The target is the ribosome maturation protein SDO1/SBDS C-terminal domain-containing protein from Agaricomycetes.

Target sequence: MRVRVTMPVNDGKRLREQIVEGAEKVEGDEMGQEEWEVVMLIDPGQFRVMNELLQKECKGKGRIETMSFAATASS

Starting antibody Fv, numbered sequentially along each chain (H: heavy, L: light; unprefixed residues are the target's): VH: EVQLVQSGAEVKKPGASVKVSCEASGYTIADRVTNWVRQATGQGPEWMGWMDLEYGLTGYAQKFQGRVTLTGDTSISTAYMELSSLRSEDTAVYYCARHREVDTLGLRGILDLWGRGTLVTVSS VL: DIVMTQSPSILSASVGDRVTITCRASQTIKTYLAWYQQKPAEAPKLLIYKASTLQSGVPSRFSGSGSGTEFTLTISSLQPDDFGIYYCQQGYSPLLNFGQGTKVEIK

All structures and binding outcomes here come from computation, not from experiment.

The first mutant combines H:D52Y and L:P94N and is predicted to bind far more tightly than the starting design, which has no reliable binding mode. H:Tyr52 in CDR-H2 lies against Phe47 and hydrogen bonds to Arg48, both on a target helix. L:Asn94 in CDR-L3 hydrogen bonds to the backbone of Ile42, which a proline side chain cannot do. Either change could anchor the complex, and this mutant becomes the current lead.

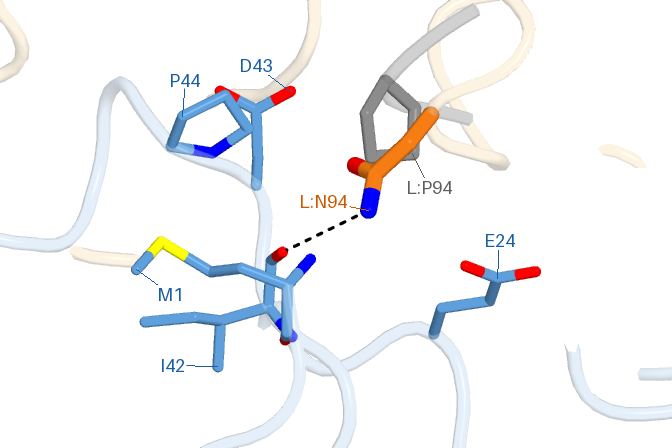
L:P94N near Ile42 and Pro44, with the old side chain in gray, the new one in orange and target residues in blue. Only one of the repeated predictions is pictured each time, with dashes for its possible hydrogen bonds; a bond that most other predictions lack is treated as absent in the text.

H:D31E with H:Y52T is predicted to weaken binding greatly, and no dependable complex emerges. In the lead, H:Asp31 in CDR-H1 hydrogen bonds to Arg48 through its backbone, which glutamate could also do. The likelier problem is threonine, probably too short to replace the tyrosine against Phe47 and Arg48.

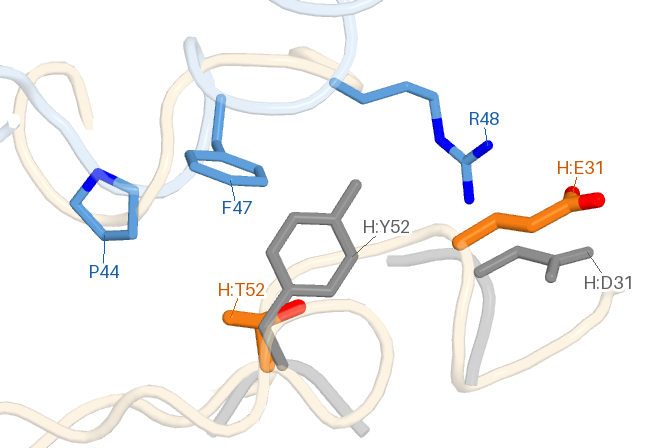
H:Y52T and H:D31E overlaid on the lead's pose, near Pro44, Phe47 and Arg48.

With H:H99T and H:L105N, both in CDR-H3, predicted binding is sharply reduced. The placement of the antibody becomes uncertain. In the lead, H:His99 hydrogen bonds to Asp43 and touches Gly45, while H:Leu105 nestles among Ile19, Gln46, Val49 and Met50. Threonine may not reach Asp43, and polar asparagine is a poor match for that largely hydrophobic patch.

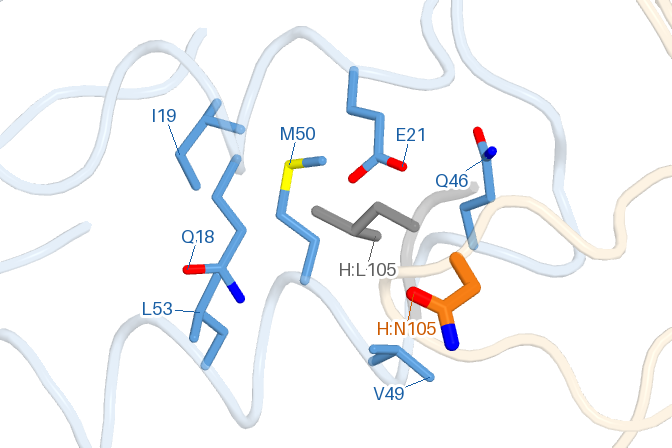
H:L105N overlaid on the lead's pose, among Ile19, Gln46, Val49 and Met50.

Pairing H:E101N with H:R108G is predicted to impair binding severely. No clear binding mode remains. H:Glu101 only grazes Arg48, but H:Arg108 hydrogen bonds to Gln46 and the Gly22 backbone and rests against Glu24 and Asp43. Stripping a long, positive side chain from this acidic area is probably the greater loss.

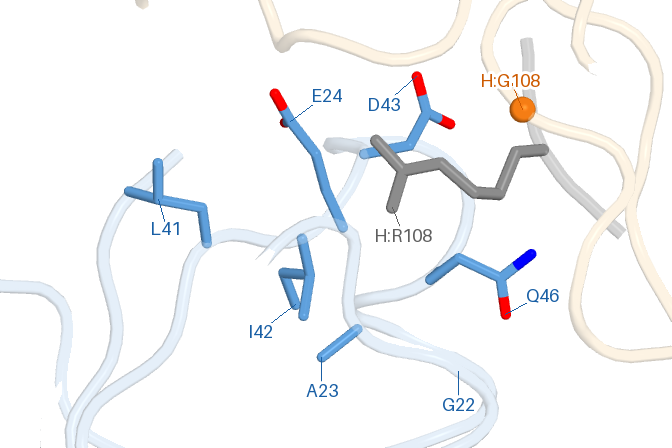
H:R108G near Gly22, Glu24, Asp43 and Gln46.

The mutant carrying H:Y55K and H:L107D is predicted to bind much more weakly, again without a well-defined complex. H:Tyr55 normally packs against Phe47, and lysine replaces its ring with a positive charge near Arg48. H:Leu107 hydrogen bonds to Gln46 through its backbone, so aspartate may act by disturbing the loop or by adding charge near an acidic surface.

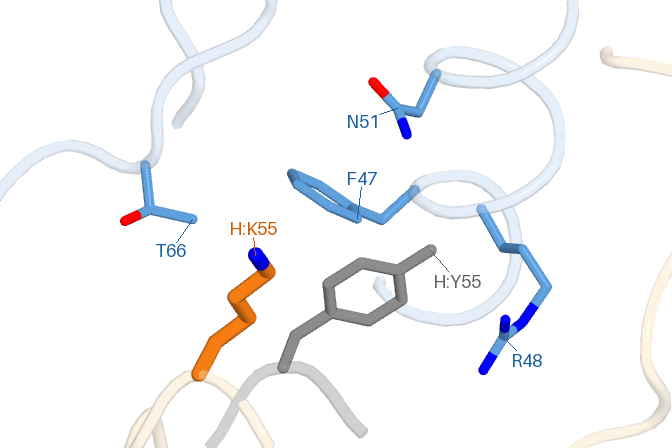
H:Y55K near Phe47, Arg48, Asn51 and Thr66.

Predicted binding is reduced by H:L107F together with L:Y32K. H:Phe107 loses the backbone hydrogen bond and only brushes Gln46, while L:Lys32 in CDR-L1 gives up the tyrosine's faint contact with Glu21 and Gly22. H:Leu57 and H:Leu105 gain some packing, but H:His99 leaves Gly45 and L:Tyr92 loses its bond to the Glu24 backbone. The lost hydrogen bonds may outweigh the gains.

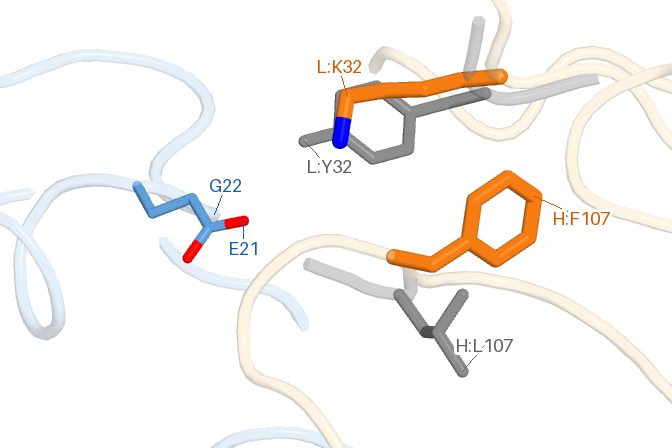
H:L107F and L:Y32K, shown with Glu21 and Gly22.

L:I29V plus L:Y92F is predicted to improve binding. Neither residue at L:29 makes lasting contact with the target. At L:92, phenylalanine trades the tyrosine's hydrogen bond to the Glu24 backbone for packing against that residue, suggesting that the ring is enough here. Both changes enter the current lead.

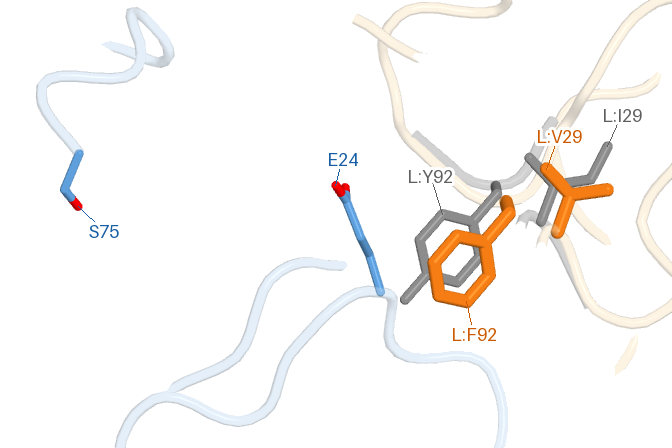
L:Y92F and L:I29V, shown with Glu24 and Ser75.

Adding H:R100L and H:V102D is predicted to strengthen binding. The contacts do not explain why. H:100 stays off the target before and after, and H:Asp102 barely reaches Val49, whereas valine packed against both Gln46 and Val49. Packing of H:Arg108 on Gly22 and L:Ser93 on Glu24 is also lost. The pair is carried forward.

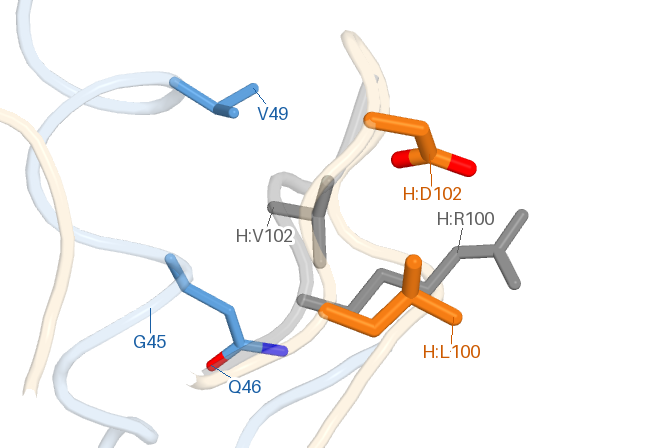
H:V102D and H:R100L near Gly45, Gln46 and Val49.

With H:D103S and H:G106L, predicted binding is essentially unchanged. Serine at H:103 skims Val49 just as aspartate does. H:Leu106 adds packing against Glu21 where glycine had no stable contact, but the pair brings no net benefit and is not kept.

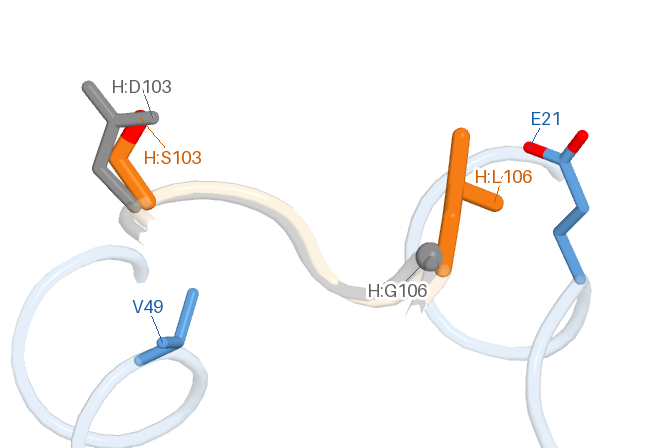
H:D103S and H:G106L near Glu21 and Val49.

The CDR-H1 changes H:D31Y and H:V33M are predicted to impair binding substantially. H:Tyr31 loses the backbone hydrogen bond to Arg48, hardly touches it, and lacks the charge that complements arginine. H:Met33 packs on Pro44 as valine does, although its extra length may shift the loop. New packing between H:Tyr55 and Arg48 does not appear to compensate.

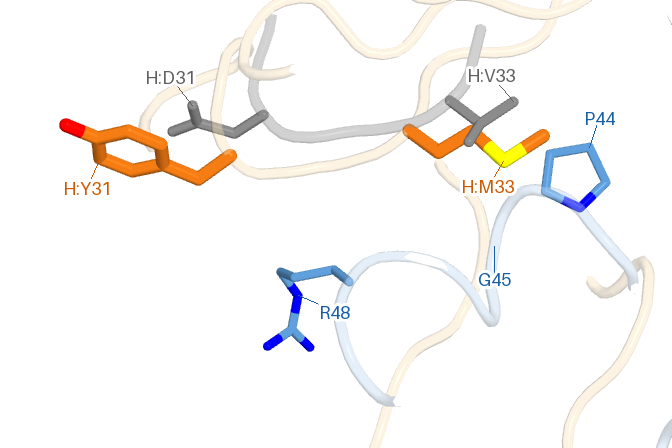
H:V33M and H:D31Y near Pro44, Gly45 and Arg48.

Combining H:T104D and L:S93L gives a mutant predicted to bind far more weakly. H:Asp104 loses threonine's light touch on Val49, while L:Leu93 packs on Glu24, which serine only grazes. Elsewhere, H:Asp31 gains a salt bridge to Arg48, H:Leu57 moves from Phe47 to Met1, H:Leu105 exchanges packing on Gln46 for Gln18, and L:Asn94 loses its bond to Ile42. The pair seems to shift the whole interface unfavorably.

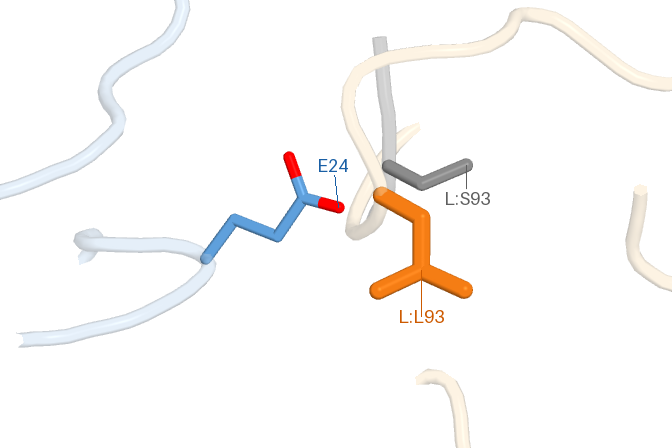
L:S93L beside Glu24.

When H:Y52W accompanies H:T104D, predicted binding is again greatly reduced, this time with no credible docking arrangement. In the lead, H:Tyr52 both packs against Arg48 and hydrogen bonds to it, and tryptophan is bulkier and lacks the hydroxyl. Aspartate at H:104, near hydrophobic Val49, is shared with the previous mutant and may also be responsible.

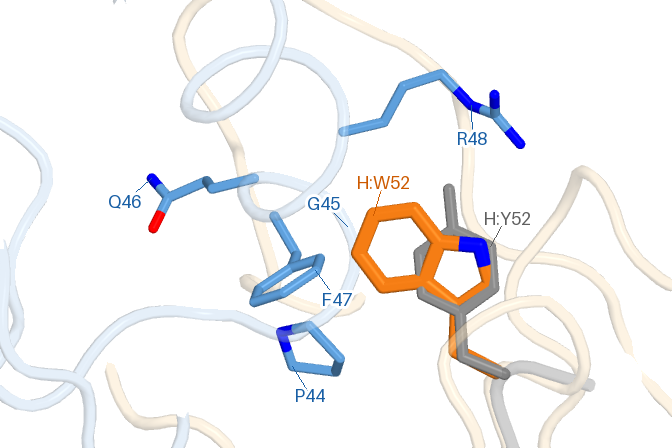
H:Y52W overlaid on the lead's pose, near Pro44, Phe47 and Arg48.

H:E101A with H:G106L is predicted to bind more tightly. Alanine gives up glutamate's marginal contacts with Gly45 and Arg48, and H:Leu106 again packs against Glu21. The same leucine brought no gain alongside H:D103S, so removing the glutamate may be what helps, though neither change is tested alone. This mutant becomes the current lead.

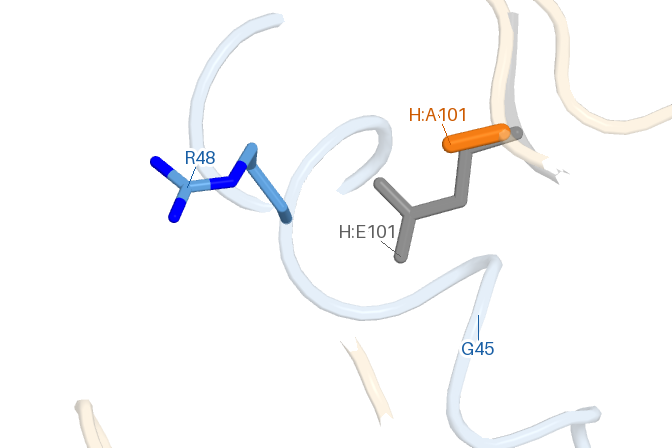
H:E101A near Gly45 and Arg48.

Together, H:Y52E and H:L107T are predicted to weaken binding considerably. Despite its complementary charge, H:Glu52 keeps none of the tyrosine's hold on Arg48. H:Thr107 loses the backbone hydrogen bond to Gln46 and only skims that residue and Asp43. H:Leu57 also comes off Phe47 and H:Leu105 stops packing on Gln46, suggesting that both loops loosen.

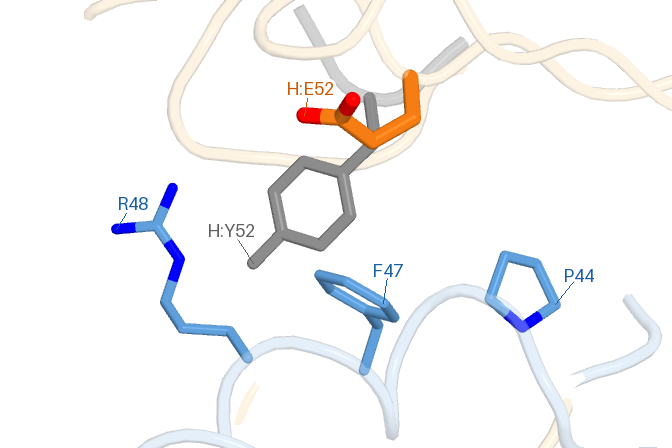
H:Y52E near Pro44, Phe47 and Arg48.

Predicted binding is strongly reduced for H:L105I with the reversion L:N94P. H:Ile105 retains the backbone bond to Gln46 and the packing on Val49 and Met50, but leans on Gln18 and Ile19 in place of Gln46. L:Pro94 forfeits the hydrogen bond to Ile42 and barely meets Met1, Glu24 and Pro44. H:Leu107 also loses its bond to Gln46, so the two missing hydrogen bonds are a plausible cause.

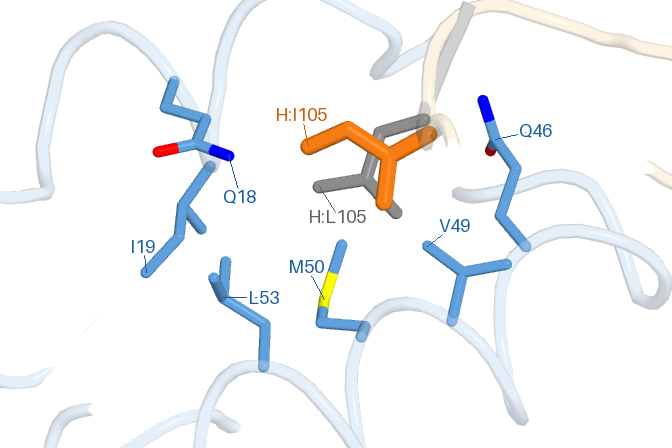
H:L105I among Gln18, Ile19, Gln46, Val49 and Met50.

The mutant with H:Y52M and H:H99I is predicted to bind much more weakly. H:Met52 settles against Met1, Pro44 and Phe47 but abandons Arg48. H:Ile99 cannot hydrogen bond to Asp43 as histidine does, and only brushes that stretch, while H:Leu57 loses Phe47. Hydrophobic contact seems a poor substitute for these polar interactions.

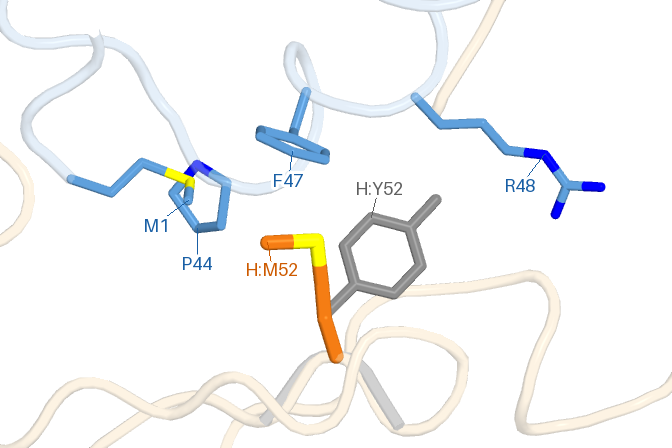
H:Y52M near Met1, Pro44, Phe47 and Arg48.

In CDR-H2, H:Y55K plus H:L57I is predicted to impair binding heavily. H:Lys55 keeps contact with Phe47 but loses Arg48, and H:Ile57 keeps Thr66 while swapping Phe47 for Met1. H:Tyr52 no longer packs on Arg48, and the H:Glu54 salt bridge to it breaks. Repulsion between lysine and arginine would fit both mutants containing H:Y55K.

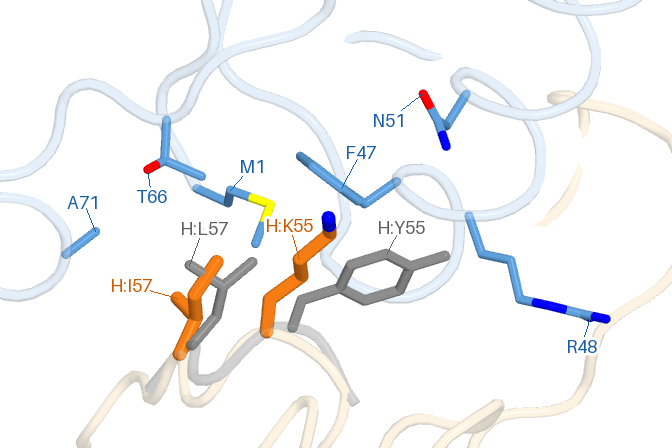
H:L57I and H:Y55K near Met1, Phe47, Arg48 and Thr66.

The reversion H:Y52D with H:H99E is predicted to weaken binding drastically, leaving no trustworthy model of the complex. Aspartate removes the ring and hydroxyl that engage Arg48. Glutamate replaces the histidine bonded to Asp43 and would probably be repelled by that residue.

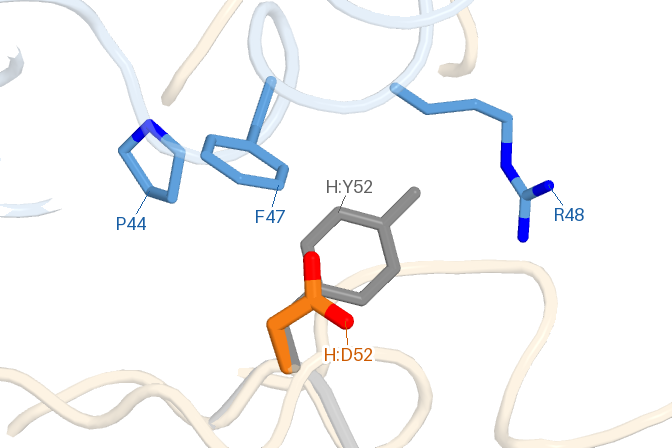
H:Y52D overlaid on the lead's pose, near Pro44, Phe47 and Arg48.

The best design overall carries H:D52Y, H:R100L, H:E101A, H:V102D, H:G106L, L:I29V, L:Y92F and L:P94N. It has a confidently modelled interface and is predicted to bind far more tightly than the starting design.

Final sequence: VH: EVQLVQSGAEVKKPGASVKVSCEASGYTIADRVTNWVRQATGQGPEWMGWMYLEYGLTGYAQKFQGRVTLTGDTSISTAYMELSSLRSEDTAVYYCARHLADDTLLLRGILDLWGRGTLVTVSS VL: DIVMTQSPSILSASVGDRVTITCRASQTVKTYLAWYQQKPAEAPKLLIYKASTLQSGVPSRFSGSGSGTEFTLTISSLQPDDFGIYYCQQGFSNLLNFGQGTKVEIK

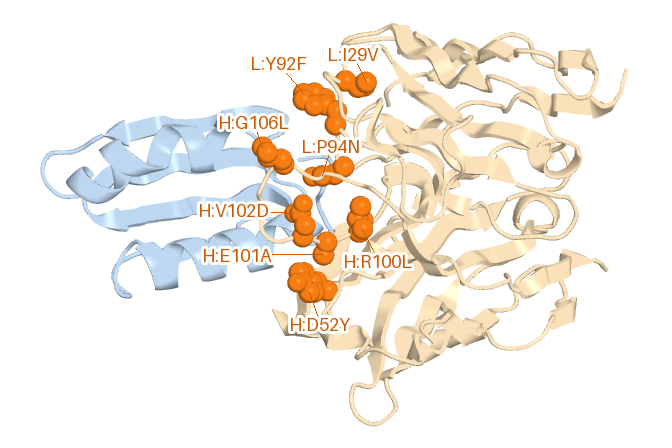
The whole final complex, with the target in pale blue, the binder in pale orange and side chains that differ from the start as orange spheres.

The predictions favor a binder that grips the target helix from Pro44 to Met50 and the residues just before it, although paired changes leave individual contributions uncertain. Arg48 is best surrounded by acids and aromatic rings: H:Asp31 and H:Glu54 form salt bridges, H:Tyr52 packs and hydrogen bonds, and H:Tyr55 covers both Arg48 and Phe47. Hydrophobic side chains suit the neighboring surface, with H:Val33 and H:Trp50 on Pro44, H:Leu57 on Phe47 and Thr66, and H:Leu105 on Val49 and Met50.

The acidic area calls for hydrogen bond donors and positive charge, supplied by H:His99 at Asp43 and H:Arg108 at Glu24, with L:Phe92 packing on Glu24 too. The favored designs also keep bonds from the H:105 and H:107 backbones to Gln46, from the H:Gly109 backbone to Asp43, and from L:Asn94 to the Ile42 backbone.

The predictions argue against replacing H:Tyr52, H:His99, H:Leu105, H:Leu107 or H:Arg108, and against lysine at H:55, aspartate at H:104 or proline at L:94. They leave more room for change at lightly engaged positions such as H:100 to H:103, and extra packing does not reliably improve predicted binding, especially when hydrogen bonds are lost with it.